Researcher: The target is a Halobacterial output domain-containing protein from unclassified Streptomyces.

Target sequence: MSAVETCAASHHARRITKALDGTSDPTPSHVEDALRGLGYLDERIHGVRRSGEKVTFVLDLRVMGGQLCLSGSTTGTRTAIEPYGASVEVDCADVRRRG

Starting binder sequence: SEEERKKKLAIVEQILKVLRKIKKQLEKQRAEGKESAETREIYQYVKQELEFIESVKEAVEKGEAGLGDLSVEDLQELLNKIEALKKLLQ

The predicted pose of the binder on its target:
């Protein structure tokens, strides 16, 4: 990932955390709606599901040879966003599964 | 330095200008019924980049760490990529 992509990841993480924190008992549908409200296309939102008390998801932000993927989880009071790189030959969700 | 900050802001403004031109071109293509799956993806990317670059501009103006720490070289490289994108859409 480039320095620009690393900075872009921080920007996305801040926006997403702000949109998701403060929502008690988030559902997968709530998280999907929040992400769409921020302007992320359905095609880039993957794997939104409940995992214990968290809702987890993956965002594919790769465009024009970019490598930026985001892994996220939220309880509604705490949100964690982890950026990682993936080449366009592998799905963002597949890289996370292997890792 | 103040000189370096002014350089960064000039490049950031140019990035915004080119992104806005691309956005306008894609909106025109949509209005003319010429939108493809590929150009829809590029349009969404351009919208996201505009938001990101506006945040970079603000951070550079305020001297904030993080987004304000992108170098002149990083920003020039991004501008080059955005100009290449504009050329591809001709």
């Amino acid at each position: 990932m480039s320095a620009v992509e690393t900075c872009a990841a921080s920007h996305h993480a801040r926006r997403i955390t702000k949109a998701l924190d403060g929502t008690s008992d988030p559902t997968p549908s709530h998280v999907e709606d929040a992400l769409r409200g921020l302007g992320y296309l359905d095609e880039r939102i993957h794997g939104v599901r409940r995992s214990g008390e968290k809702v987890t998801f993956v965002l594919d932000l790769r465009v024009m040879g970019g490598q930026l993927c985001l892994s996220g989880s939220t309880t509604g009071t705490r949100t964690a966003i982890e950026p990682y790189g993936a080449s366009v030959e592998v799905d963002c969700a597949d890289v996370r599964r292997r890792g | 330095s103040e000189e370096e900050r002014k350089k960064k802001l000039a490049i950031v403004e140019q990035i915004l200008k080119v992104l806005r031109k691309i956005k306008k071109q894609l909106e025109k293509q949509r209005a003319e019924g010429k939108e493809s799956a590929e150009t829809r993806e590029i349009y969404q990317y351009v919208k996201q980049e505009l938001e990101f670059i506006e945040s970079v501009k603000e951070a550079v103006e305020k001297g904030e760490a993080g987004l304000g720490d992108l170098s002149v070289e990083d920003l020039q490289e991004l501008l080059n990529k955005i100009e290449a994108l504009k050329k591809l859409l001709q």

Modeller: All structures here, and all judgments of whether a change helps binding, are computed rather than measured.

Researcher: The first trial is L70I. The binder's L70, in a loop, rests against the target's A3, V4 and C7. What happens?

Modeller: Predicted binding is much weaker, and the binder can no longer be placed reliably. Isoleucine is just as hydrophobic but branches closer to the backbone, which may not suit this loop. The starting design remains the template for further changes.

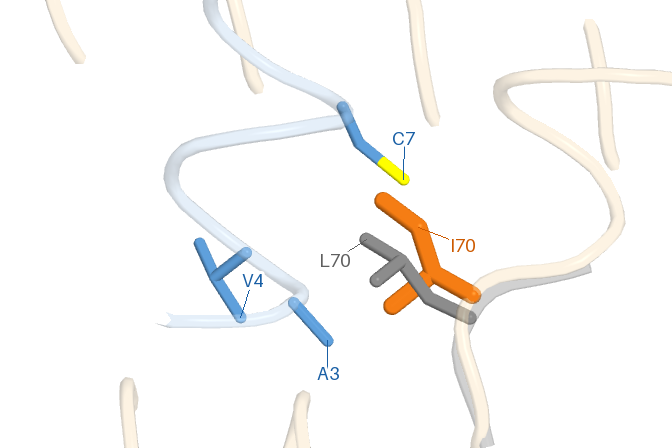
L70I beside the target's A3, V4 and C7, with the old side chain gray, the new one orange and target residues blue. In every panel, a dashed line is a polar contact in that particular model; the text follows the consensus of the predictions, so the two can differ.

Researcher: What about Q48H, in the binder's second helix? Q48 only grazes the target's G39 and Y40.

Modeller: This is a better predicted binder and becomes the template. H48 lies against the target's H12, G39 and Y40 and hydrogen-bonds to the backbone of L38. The binder's Q44 also gains contact with target Y40 and a hydrogen bond to the L41 backbone. A flat, polar ring probably fills this site better than glutamine.

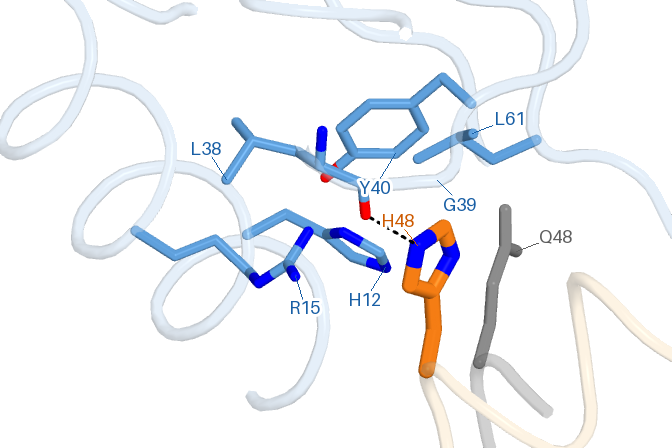
Q48H with the target's H12, R15, L38, G39 and Y40.

Researcher: Along the same helix, E51 forms a salt bridge with the target's R15. How does E51W fare?

Modeller: It is expected to be a much weaker binder, with no dependable bound arrangement. Tryptophan cannot make the salt bridge, and its bulk may be hard to accommodate at this polar site.

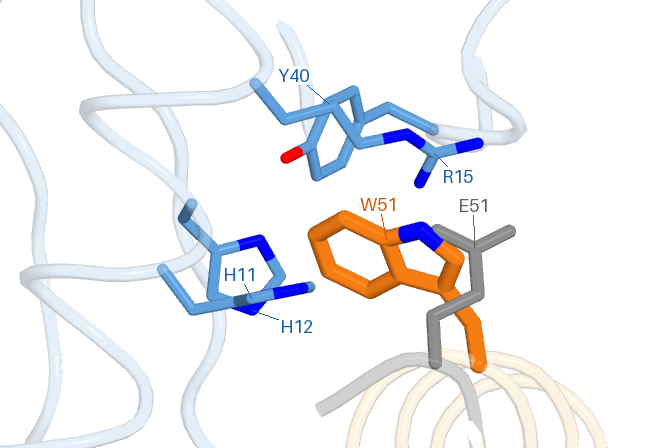
E51W near the target's H11, H12, R15 and Y40.

Researcher: And L67P, where the binder's loop leucine touches the target's C7?

Modeller: That change is computed to be favorable and joins H48 in the template. P67 still touches C7, so the contacts do not explain the gain. Proline may steady the loop by restricting its backbone.

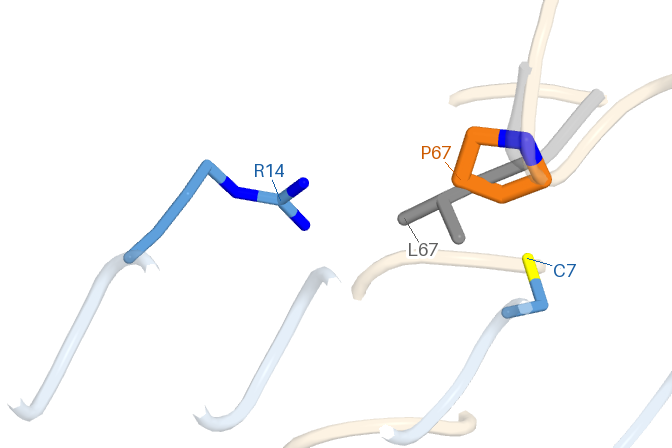
L67P beside the target's C7 and R14.

Researcher: The next trial is H48Q+S55A. The binder's H48 meets target H12, G39, Y40 and the L38 backbone, while its S55 just brushes H11.

Modeller: The pair is a far poorer predicted binder. Q48 keeps only Y40, and A55 stays at the margin of H11. The binder's Q44 loses its Y40 contact and backbone hydrogen bond, and its R40 loses a salt bridge to target E43. Removing the histidine probably matters, given its earlier benefit, though S55A may contribute.

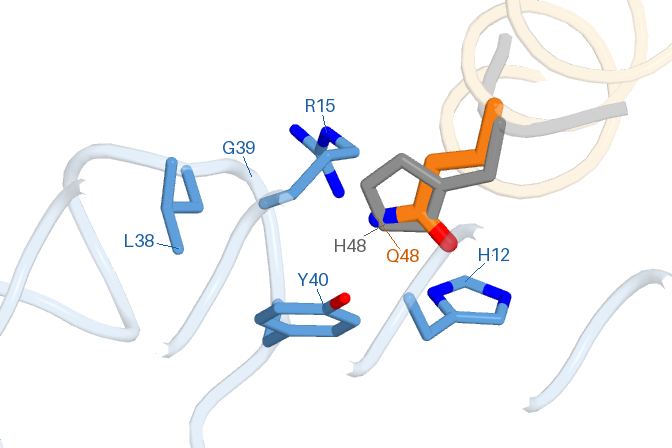
H48Q with the target's H12, R15, L38, G39 and Y40.

Researcher: What does Q44A+E51D do? The binder's Q44 lies against target Y40 and L41, hydrogen-bonding to the latter's backbone, and E51 pairs with R15.

Modeller: Predicted binding is stronger, so both changes are carried forward. A44 keeps only the L41 contact. D51 retains the salt bridge, settles against R15 and hydrogen-bonds to target H11, while the binder's H48 switches its backbone bond from L38 to G39. Shorter side chains may let the helix sit more snugly, but neither change can be credited alone.

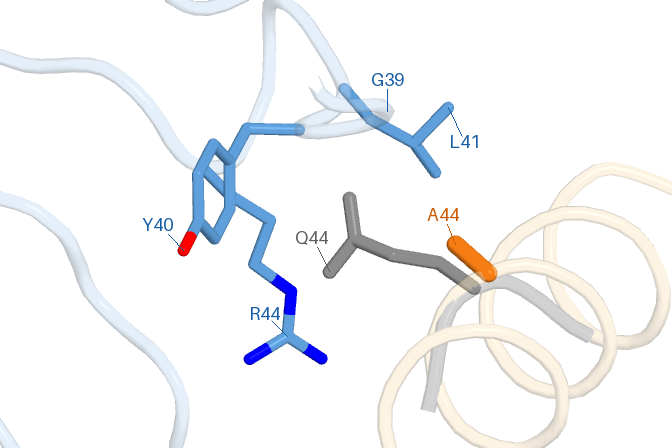
Q44A with the target's G39, Y40, L41 and R44.

Researcher: The binder's V60, in the second helix, has no lasting contact with the target. Does V60I matter?

Modeller: Predicted binding is essentially unchanged, and the template stays. I60 is also away from the interface, so its extra carbon presumably has little to act on.

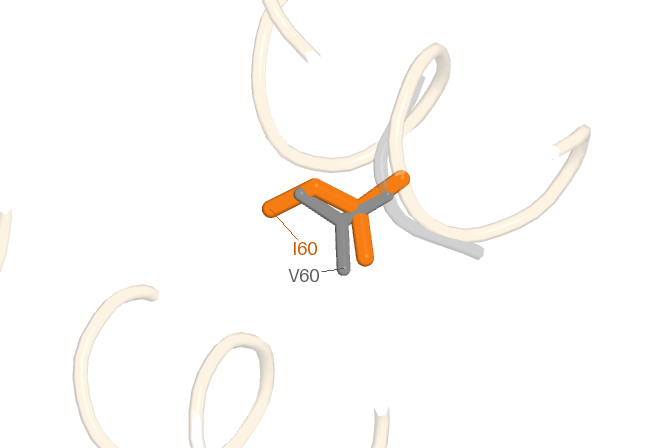
V60I, with no target residue near enough to be drawn.

Researcher: Consider E41Q+D74E. The binder's E41 touches target L41 and forms a salt bridge with R44. D74, in the third helix, skims the target's A3 and V4.

Modeller: Together they are computed to be about neutral and are not kept. Q41 still touches L41 and now hydrogen-bonds to R44, while E74 remains peripheral. A neutral polar group of the same length seems able to stand in for the charge at 41.

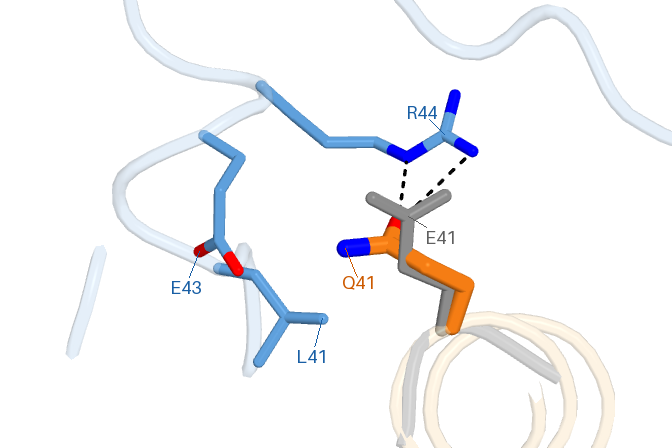
E41Q beside the target's L41, E43 and R44.

Researcher: What about D51S? The binder's aspartate hydrogen-bonds to target H11 and lies against R15 in a salt bridge.

Modeller: It is expected to bind about as well, so D51 stays. S51 gives up R15 but keeps the H11 bond. The binder's F52 gains contact with target V4 and a hydrogen bond from its backbone to H11, which may compensate.

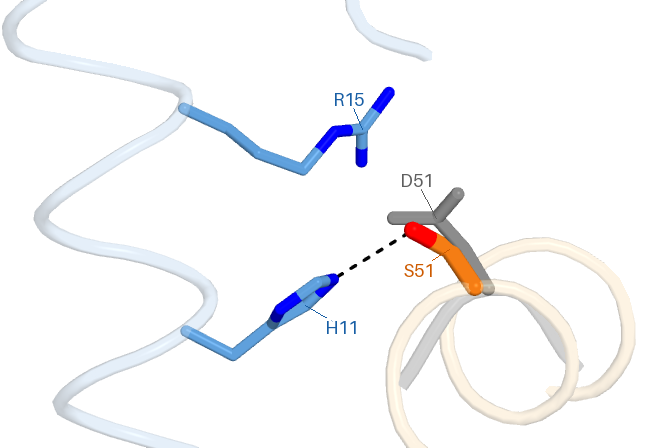
D51S with the target's H11 and R15.

Researcher: And D51Q, replacing that same partner of H11 and R15?

Modeller: Again, predicted binding holds level and the template stands. Q51 hydrogen-bonds to R15 and lets go of H11. Since serine and glutamine both serve, the earlier tryptophan result probably reflects bulk or poor polar pairing more than lost charge.

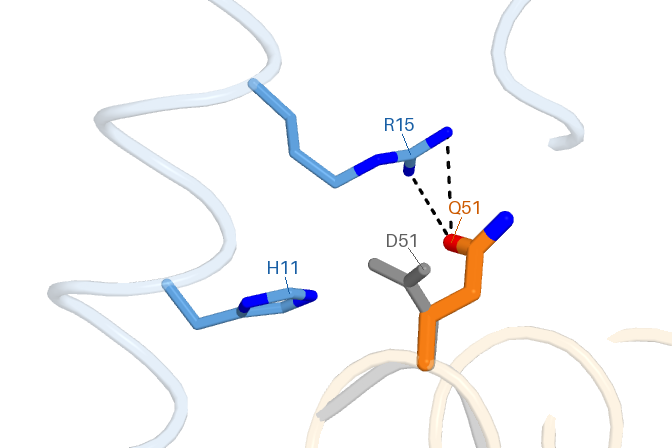
D51Q with the target's H11 and R15.

Researcher: The next trial is E41S+A44L. Both binder residues touch target L41, and E41 also has its salt bridge to R44.

Modeller: This is expected to be a far weaker binder. S41 hardly reaches L41 or R44, and L44 touches L41 just as alanine does. Serine may be too short, leucine too bulky, or both.

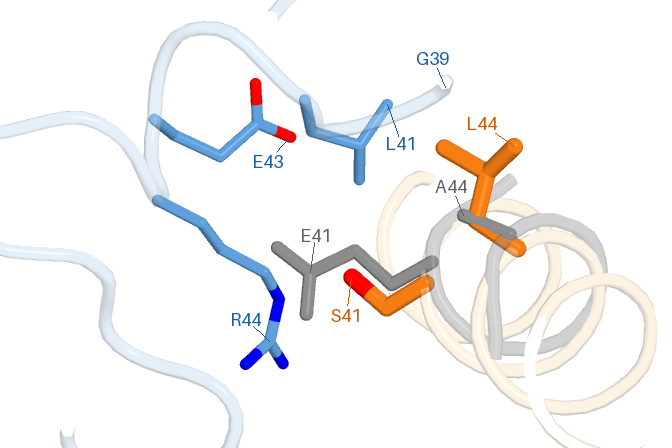
E41S+A44L near the target's G39, L41, E43 and R44.

Researcher: How about F52M+D74E? The binder's F52 sits against C7, A8 and H11 on a target helix, and D74 is at the fringe of A3 and V4.

Modeller: Predicted binding is weaker. M52 keeps the same partners, E74 now rests on A3, and the binder's L78 reaches V4. D51 touches target H11 but loses its hydrogen bond there. D74E appears in an earlier neutral pair, so suspicion falls on methionine, whose flexible chain may cover this surface less well than a ring.

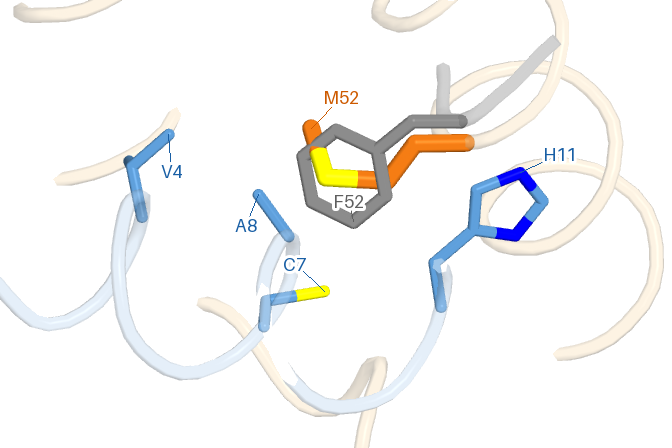
F52M against the target's V4, C7, A8 and H11.

Researcher: What does A44E do alone, where the binder's alanine touches target L41?

Modeller: It gives a poorer predicted binder, despite new contacts. E44 lies against L41 and R44, hydrogen-bonds to the L41 backbone and forms a salt bridge with R44. However, the binder's E41 loses its own bridge to that arginine. The two glutamates probably compete for one partner and repel each other.

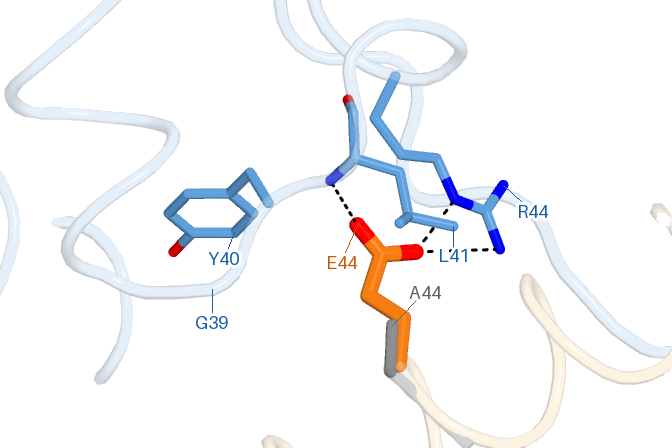
A44E with the target's G39, Y40, L41 and R44.

Researcher: Take F52M+L70F. The binder's F52 covers target C7, A8 and H11, and its L70 covers A3, V4 and C7.

Modeller: The combination is computed to be strongly unfavorable. Both replacements keep those partners, and the binder's L78 reaches V4, but its H48 loses hold of target G39 and its R40 parts from E43. The drop exceeds that of F52M+D74E, suggesting that a ring at 70 adds harm, perhaps by nudging the binder out of alignment.

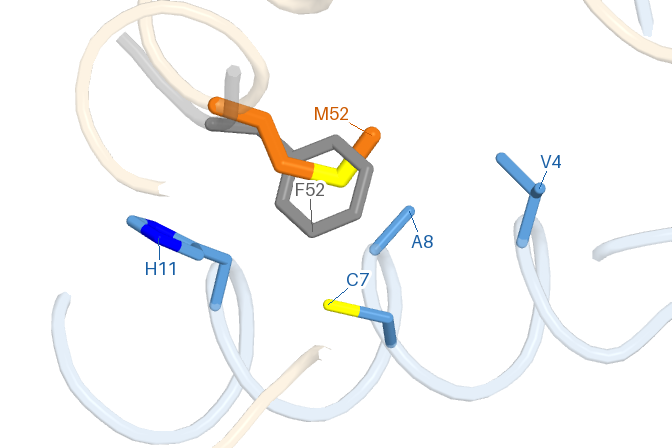
F52M with the target's V4, C7, A8 and H11.

Researcher: The binder's Y45, in the second helix, leans on V63 and M64 in a target loop. What comes of Y45E?

Modeller: It is expected to be a weaker binder. E45 leaves both residues and touches target R62 without forming a salt bridge, while the binder's I82 picks up M64. A charged side chain is probably a poor substitute for a ring on this hydrophobic patch.

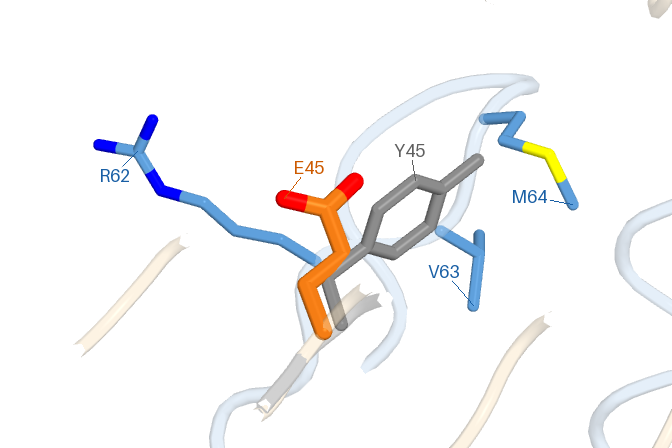
Y45E near the target's R62, V63 and M64.

Researcher: The binder's K81, in the third helix, also touches target M64. What about K81F?

Modeller: Predicted binding is much weaker. The binder shifts on the target, F81 finds no consistent contact, and the binder's Y45 loses M64. Lysine's slender chain can lie along methionine while leaving its charge in water, whereas a rigid ring may not fit there.

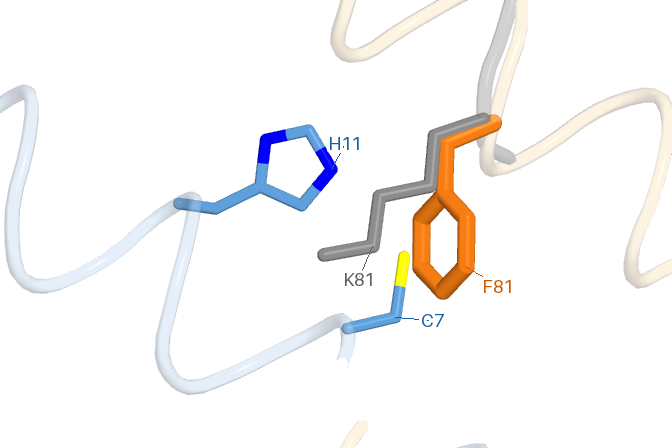
K81F with the target's C7 and H11, the old binder overlaid on the new pose.

Researcher: And F52P+D74N? The binder's F52 lies on target C7, A8 and H11, with D74 only just reaching A3 and V4.

Modeller: That is a much poorer predicted binder. P52 keeps the same neighbors, but N74 has no persistent contact. The binder's H48 trades hydrogen bonds with target R15 and the G39 backbone for one with the L38 backbone. Its R40 loses E43, while its L78 gains V4. Proline likely distorts the binder's helix, though D74N may share responsibility.

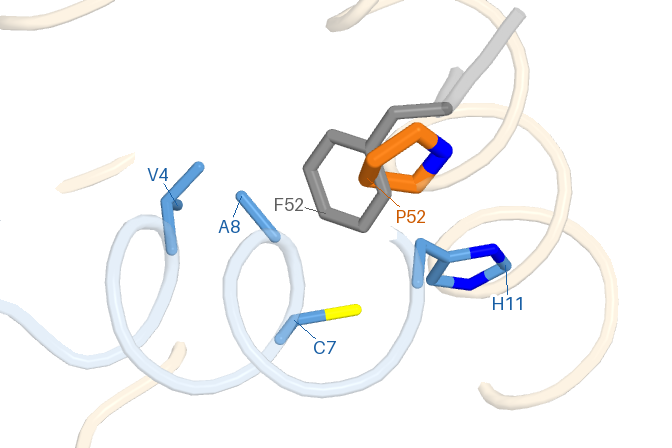
F52P against the target's V4, C7, A8 and H11.

Researcher: Which design is best overall?

Modeller: The template carrying Q44A+Q48H+E51D+L67P. Its predicted binding is far stronger than the starting design's, and its interface is modelled with confidence.

Final binder sequence: SEEERKKKLAIVEQILKVLRKIKKQLEKQRAEGKESAETREIYAYVKHELDFIESVKEAVEKGEAGPGDLSVEDLQELLNKIEALKKLLQ

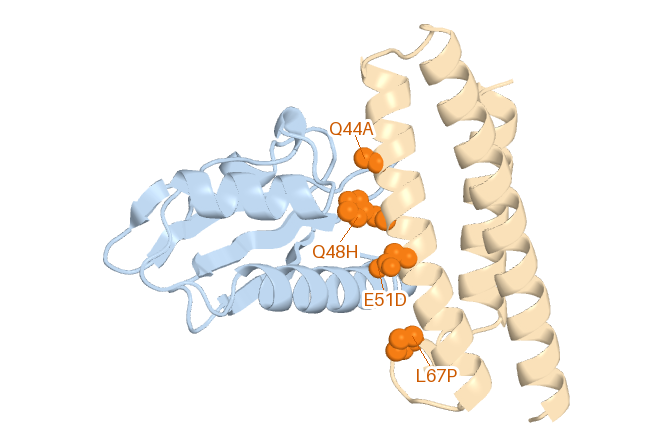
The whole final complex, target pale blue and binder pale orange, with side chains that differ from the start as orange spheres.

Researcher: What does this target want from a binder?

Modeller: The predictions favor well-fitted hydrophobic side chains on two patches. The binder's L70 and F52 cover the target's helical surface from A3 to H11. Its Y45 covers V63 and M64, with K81 and L85 also on M64. Proline is favored at binder loop position 67.

For polar contacts, they favor histidine at binder position 48, against target H12, G39 and Y40 and hydrogen-bonded to R15 and the G39 backbone. Position 51 suits a modest polar side chain reaching target H11 or R15, with charge optional. Position 41 suits glutamate or glutamine reaching target R44, with alanine at binder position 44 and the binder's R40 paired with target E43.

They disfavor isoleucine at binder position 70, tryptophan at 51, phenylalanine at 81 and glutamate at 44 or 45. On the less direct evidence of paired changes, it also seems best to avoid replacing F52, putting a ring at 70, or shortening 41 while enlarging 44.